Side-chain substitutions in a minibinder against isopentenyl-diphosphate delta-isomerase

The target is isopentenyl-diphosphate delta-isomerase from Bacteroidota.

Target sequence: MTNEITSSPTVLLVNEHDAVIGTAEKLAVHQSGELHRAFSVLIFNDQGDFLLQKRAPQKYHSGGLWSNSCCGHPSRPDNTADQAEQRLFEEMGFRTALEPLFSFRYHAELPNGLTEHELDHVFTGRYQGQVPFNPDEVCAVRWISADDLGQEIISAPDTFSVWFRMLFERLQQPV

Starting binder sequence: MLKFAAHVRFEGGRKLIYEFKGKSEARSLDNMQAVMKFLKIEEANIIVEDEKGEKRRIILLRQ

Modelled complex:
């Protein structure tokens, strides 16, 4: 299938200063725990509520968990925002211009024996309206306030992806 | 690309700085307003630098 060829699971290995030092296969890097580049997308509506996605149950990992609006791994070192915009369209079915906010490094053990070790580029965007998400990738969406989100993470942390809990904490703490 | 240095103050008085780049000043400021509303950031004192090195100061208050 041509789309399988164009969706090669290559990620960028980086040092702590975000310099590209190599490439690796996506599963291998999550097995080895090597630091690699990622992006996260945060979408807000006119009310200032945040767009959550619920990952489709059959996703590679963390299926059925709530997470940020979109995330992924750039395969090319340039135009990370464009790659994030394309992934947003693939998962959530809408396009909007993304602007960077910050980057941060995190490390987390996943339940299935995989490791997240990422230098995460956080982008923001605006969207108002119905979210025509791709049901192969996403099984539900909702808009949530920061207060409600914080309460849900405290009361039911295992319903959210590990990286999203860390991202939400980082958004609210000095870096 | 424009360069931004956003000196923010949260509700409760905590301060930090976001440094980032953007293609559109209008979109970047609009996105910052959404972030401020979501995170309860009361004020952002933002320095915007264009490609020629010219700087402007913009103050955003949480709506």
């Amino acid at each position: 299938m041509t789309n399988e060829i164009t969706s090669s699971p290559t990620v960028l290995l980086v040092n702590e200063h975000d310099a590209v030092i190599g490439t690796a296969e996506k599963l291998a890097v999550h097995q080895s725990g090597e630091l690699h580049r990622a992006f996260s997308v945060l979408i807000f509506n006119d009310q200032g509520d945040f767009l959550l996605q619920k990952r489709a149950p059959q996703k590679y990992h963390s299926g059925g968990l709530w997470s940020n609006s979109c995330c992924g791994h750039p395969s090319r070192p340039d135009n990370t925002a464009d790659q994030a915009e394309q992934r947003l369209f693939e998962e959530m079915g809408f396009r909007t211009a993304l602007e960077p906010l910050f980057s941060f490094r995190y490390h987390a053990e996943l339940p299935n024996g995989l490791t997240e070790h990422e230098l995460d580029h956080v982008f923001t965007g605006r969207y108002q309206g119905q979210v025509p998400f791709n049901p192969d990738e996403v099984c539900a969406v909702r808009w949530i306030s920061a207060d409600d989100l914080g309460q849900e993470i405290i009361s039911a942390p295992d319903t959210f992806s590990v990286w999203f809990r860390m991202l939400f904490e980082r958004l609210q703490q000095p870096v | 690309m424009l360069k931004f240095a956003a000196h923010v103050r949260f509700e409760g008085g905590r301060k930090l700085i976001y440094e980032f780049k953007g293609k559109s000043e209008a979109r970047s400021l609009d996105n910052m307003q959404a972030v401020m509303k979501f995170l309860k950031i009361e004020e952002a004192n933002i320095i915007v630098e264009d490609e020629k090195g010219e700087k402007r100061r913009i103050i955003l208050l949480r709506q």

Every structure and effect described here comes from computational prediction rather than measurement.

Round 1 makes the substitution A34E in the first helix of the starting binder, which serves as the initial baseline. Predicted binding is far weaker. A34 rests against target residues F44 and R126, whereas the glutamate variant cannot be placed on the target with confidence. Glutamate could in principle pair with the arginine, but the site probably has too little room for a long, charged side chain. Alanine stays.

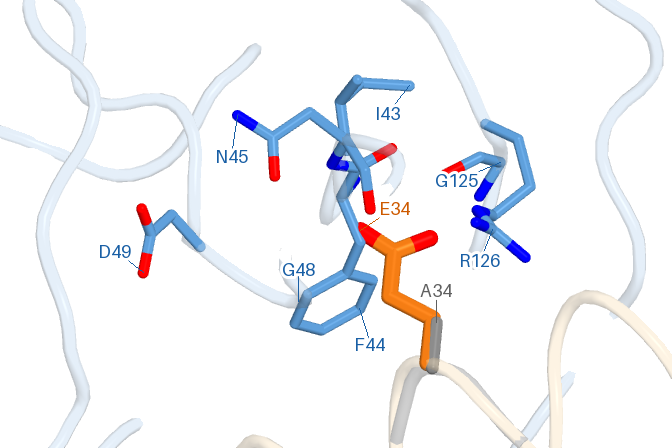
A34E overlaid on the baseline, with the old side chain in gray, the new one in orange, and target residues including F44, D49 and R126 in blue. Each close-up shows one of several predicted models, with close polar atoms joined by dashes; only those that persist from model to model count as bonds in the text.

Round 2 tries the opposite charge at the same position, A34K, and this too is predicted to diminish binding sharply. Again no reliable bound arrangement emerges, and the baseline stands. Since both charges fare badly, the likelier problem is fitting any large, polar group where alanine's methyl meets the target's F44.

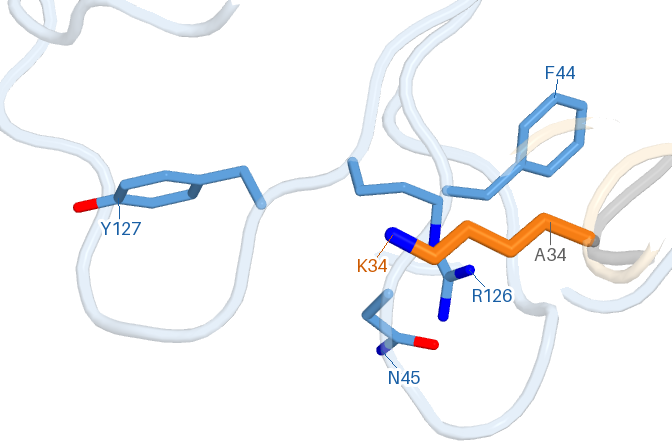
A34K overlaid on the baseline, beside target residues F44, N45, R126 and Y127.

Round 3 combines D30Y and K37S, both in the first helix. Predicted binding is weaker, and neither is kept. In the baseline, D30 forms a salt bridge and a backbone hydrogen bond with target R126, while K37 hydrogen-bonds to the backbone of target Q47 and lies against G48. The variant's placement is uncertain. Removing the acid or shortening the lysine could each be costly, and this round cannot separate them.

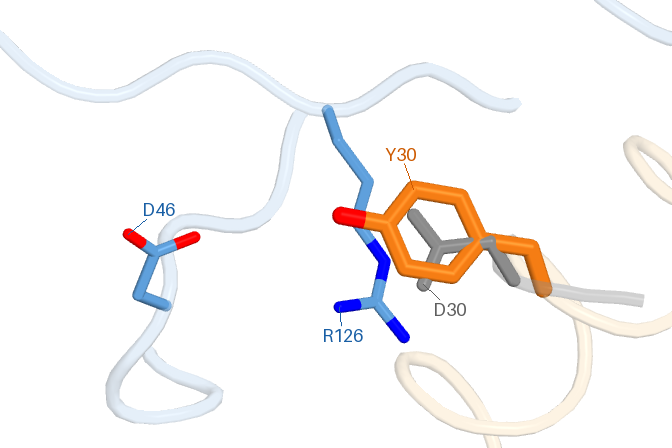
D30Y with target residues D46 and R126.

Round 4 introduces L16K in the binder's second strand, which is predicted to boost binding. Leucine lies against target Q173 and P174. Lysine instead hydrogen-bonds to the backbone of target R170 and Q173 and leans on L171. Binder R14 also gains contact with target P174, and binder L39 with target Q172. Lysine seems to suit this spot because its hydrocarbon stem can still pack while its amino group reaches backbone carbonyls. This variant becomes the baseline.

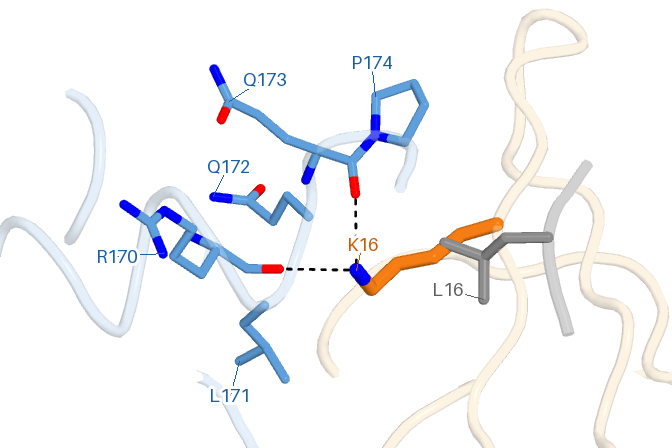
L16K with the target segment from R170 to P174.

Round 5 pairs two loop substitutions, G12D and S24N. Predicted binding is stronger, and both are carried forward. Position 12 has no persistent contact with the target in either form, and position 24 only grazes target E99, whether serine or asparagine. The contacts do not explain the gain, and neither substitution can be credited alone.

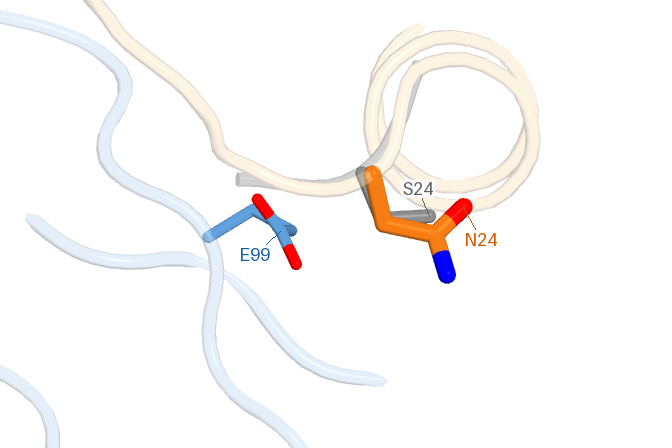
S24N with target residue E99.

In round 6, E19S in the second strand is predicted to boost binding, and it joins the baseline. Both side chains make only marginal contact with target L101 and F102, so no new interaction accounts for the result. Removing a charge near these hydrophobic residues may help, but that is conjecture.

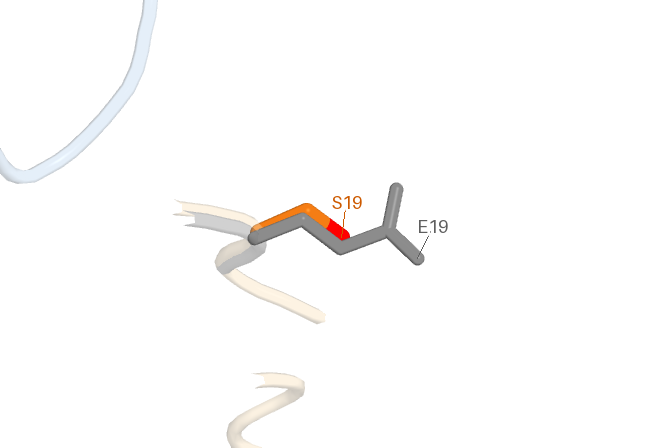
E19S, with no target residue near enough to be shown.

Round 7 places A5T in the first strand, and predicted binding weakens. Neither residue engages the target in a sustained way, which leaves the loss unexplained by contacts. The branched threonine might disturb the binder's own packing. The baseline retains A5.

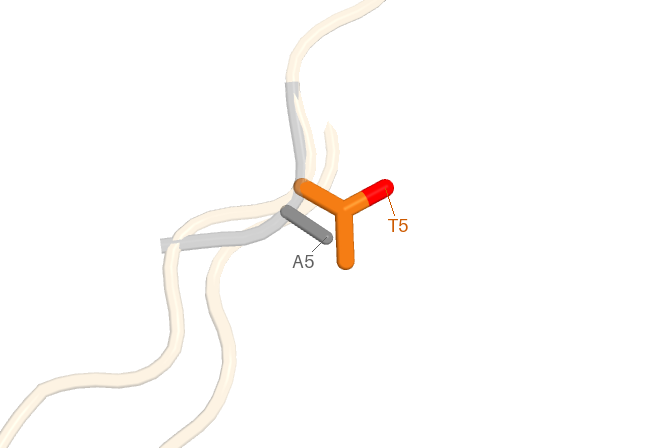
A5T, with no target residue within drawing range.

Round 8 returns to the first helix with V35F. The predicted result is much weaker binding. Valine nestles against target F44 and L101, but with phenylalanine there is no dependable model of the complex. Both side chains are hydrophobic, so size and shape are the probable cause: an aromatic ring may overfill a space that valine already fits. Valine is kept.

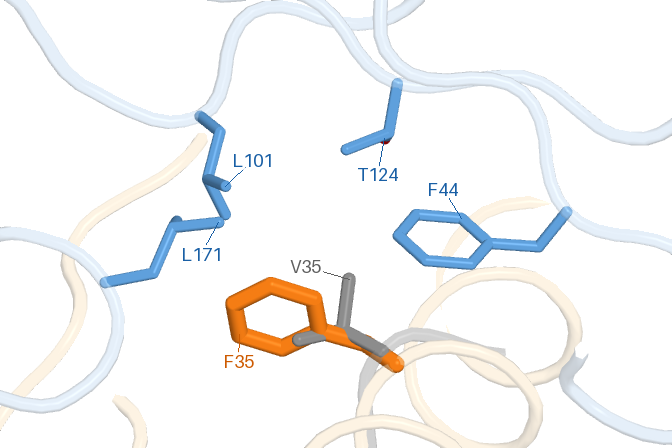
V35F among target residues F44, L101, T124 and L171.

Round 9 makes R27K, also in the first helix, and is predicted to diminish binding greatly. Arginine lies along target A97 and E99 and forms a salt bridge with the latter. Lysine still touches E99 but loses both the bridge and the A97 contact. Positive charge alone appears insufficient here, perhaps because the pairing needs arginine's reach and broad guanidinium group. R27 remains.

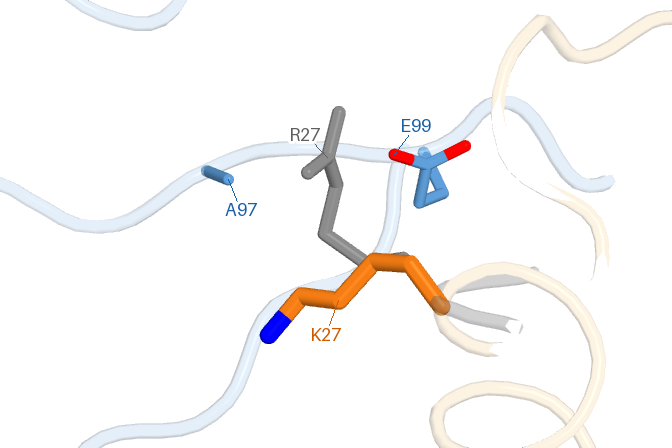
R27K with target residues A97 and E99.

Round 10 combines A34T in the first helix with K40H in the loop after it. Predicted binding is far weaker, and both are dropped. Threonine keeps alanine's contact with target F44 but loses R126, and histidine replaces the salt bridge to target D147 with a hydrogen bond. Neighboring interactions vanish too: the backbone hydrogen bond from binder D30 to target R126, the bond from binder N31 to the backbone of target T124, and the contact of binder V35 with target F44. Extra bulk at position 34 may displace the helix, in keeping with A34E and A34K, but K40H could share the responsibility.

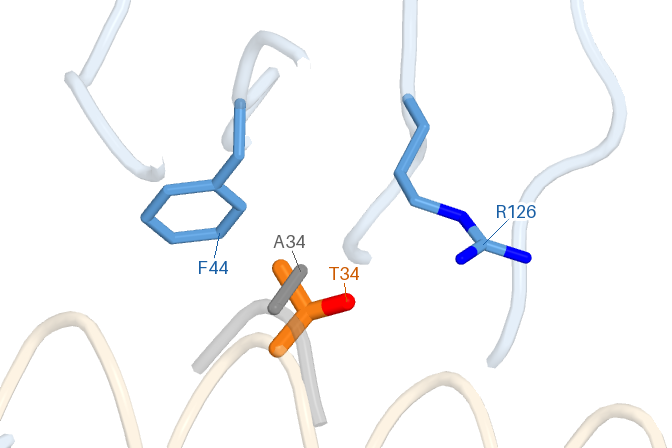
A34T with target residues F44 and R126.

Round 11 introduces G22S in the second strand, giving stronger predicted binding. Glycine, which has no side chain, only brushes target E99 and P100. Serine makes a hydrogen bond to E99, a residue also engaged by binder R27 and S28. A small hydroxyl group plausibly adds a partner for this acid without crowding the others. S22 enters the baseline.

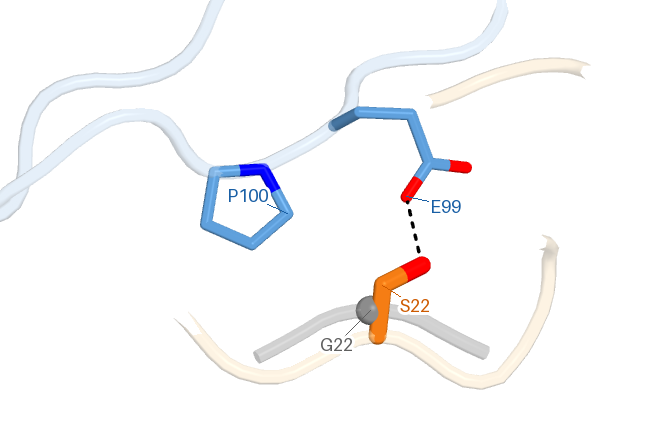
G22S with target residues E99 and P100.

In round 12, F38K in the first helix is predicted to diminish binding severely. The phenylalanine ring sits among target F44, G48, F50, S145, A146 and F168, a largely nonpolar pocket rich in aromatic rings. The lysine variant has no convincing bound position. A flexible, charged side chain probably cannot replace the ring's packing and would be costly to bury. The baseline keeps F38.

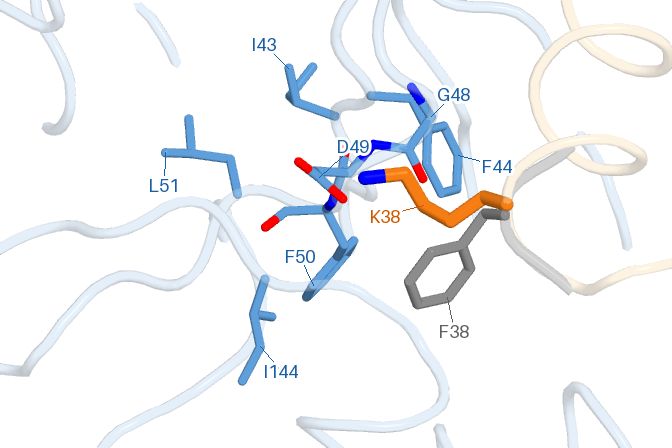
F38K overlaid on the baseline, with target residues including F44, G48, F50 and I144.

Round 13 tests N31L in the first helix, and predicted binding is essentially unchanged. Asparagine touches target T124 and hydrogen-bonds to both its side chain and its backbone. Leucine gives up those bonds but spreads across target E99, T124, G125 and R126. Elsewhere, binder K16 gains contact with target Q172, while binder S28 loses its hydrogen bond to target E99 and binder A34 its contact with target R126. Broader packing seems to offset the lost interactions. With no clear gain, N31 stays.

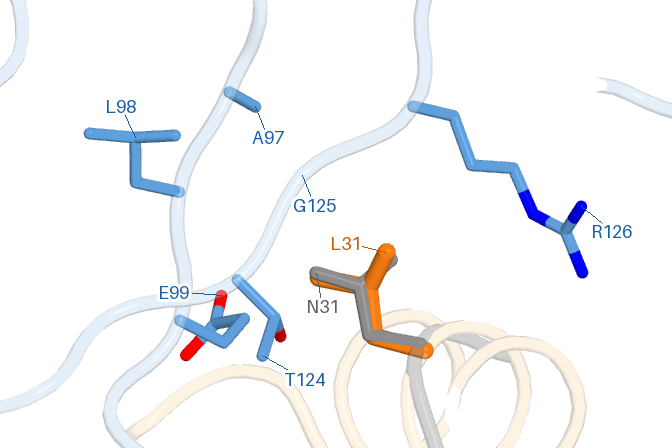
N31L with target residues including E99, T124, G125 and R126.

Round 14 makes Y18I in the second strand. Binding is predicted to be weaker, so tyrosine is retained. Y18 covers target L101 and F102 and, in this baseline, hydrogen-bonds to the backbone of target L171. Isoleucine reaches only L101. Binder K16 also exchanges its contact with target L171 for one with P174, and binder L39 loses target Q172. The site appears to reward a long aromatic side chain with a polar tip over hydrophobicity alone.

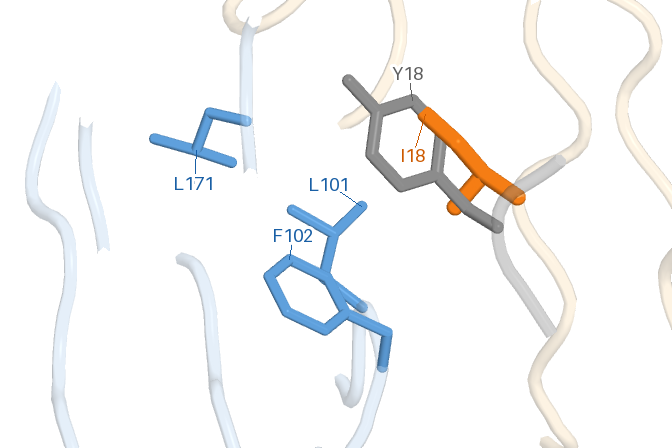
Y18I with target residues L101, F102 and L171.

Round 15 revisits position 31 with N31D, which is predicted to diminish binding. Aspartate keeps a hydrogen bond to target T124 and adds a salt bridge with target R126, but it loses asparagine's bond to the T124 backbone and presses against target E99. Leucine also lacks that backbone bond and is tolerated, so its loss is unlikely to be the whole explanation. More plausibly, a negative charge beside E99, without leucine's broader packing, costs more than the salt bridge returns. The baseline is unchanged.

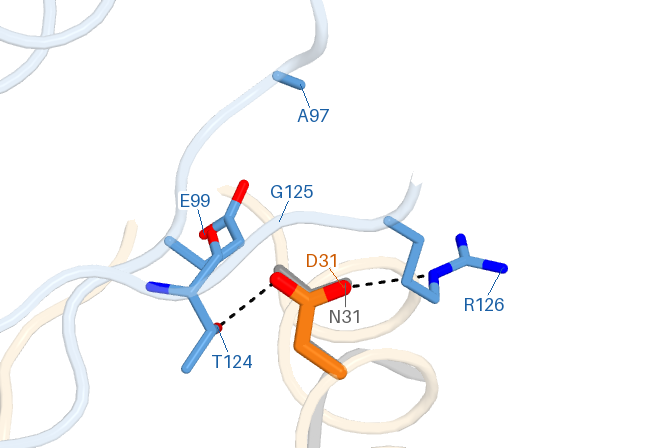
N31D with target residues including E99, T124 and R126.

Round 16 lengthens an acidic side chain in the first helix with D30E. Predicted binding stays about the same. Glutamate preserves aspartate's packing and salt bridge with target R126. The backbone hydrogen bond to that arginine disappears, while binder N31 gains a hydrogen bond to it. The charge pairing seems to tolerate either length, and D30 is kept.

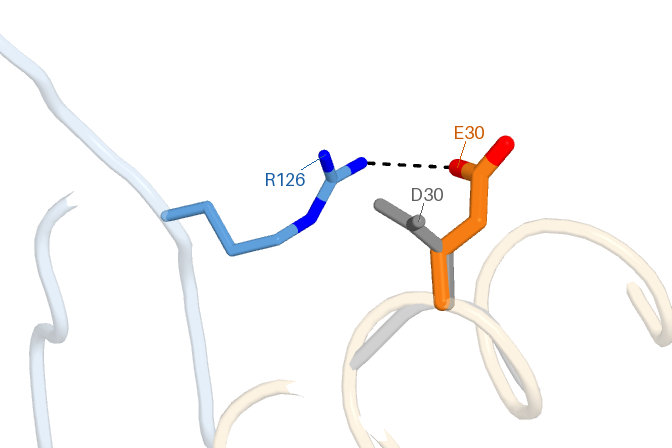
D30E with target residue R126.

The best design of the series carries G12D, L16K, E19S, G22S and S24N. Its predicted binding is far stronger than that of the starting binder, and its interface is modelled with confidence.

Best binder sequence: MLKFAAHVRFEDGRKKIYSFKSKNEARSLDNMQAVMKFLKIEEANIIVEDEKGEKRRIILLRQ

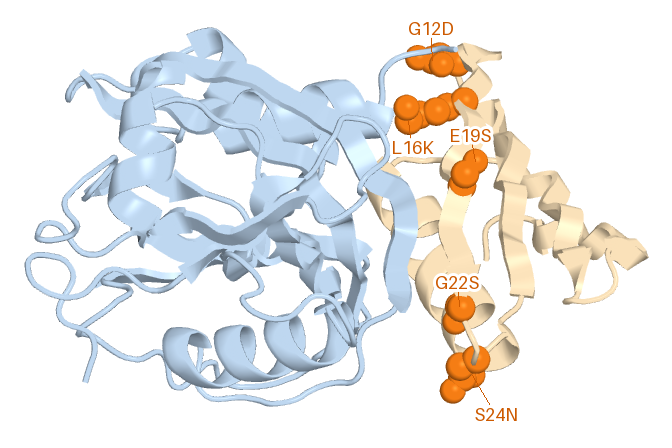
The whole complex, with the target in pale blue, the binder in pale orange, and the side chains that differ from the start as orange spheres.

Against this target, the predictions favor a closely fitted hydrophobic center. On the binder's helix, that means an aromatic F38 in the pocket lined by target F44, F50 and F168, a compact V35 against target F44 and L101, and a very small A34 beside target F44 and R126. On the second strand, tyrosine is preferred to isoleucine at position 18, where it covers target L101 and F102 and reaches the L171 backbone.

Around this center, they favor well-matched polar groups: arginine at binder position 27 and serine at 22 for target E99, an acid of either length at 30 for target R126, and lysine at 16 for the target backbone near R170. Binder position 31 accepts asparagine or leucine. Binder K37 lies by target Q47 and G48, and binder K40 pairs with target D147, though neither lysine is tested alone. Binder S19, A5, and the combination of D12 and N24 are also favored, for reasons the contacts do not reveal.

The changes to avoid in the binder, according to the predictions, are long or charged side chains at position 34, a bulky ring at 35, a charge in place of the ring at 38, an acid at 31, and even the seemingly conservative lysine at 27.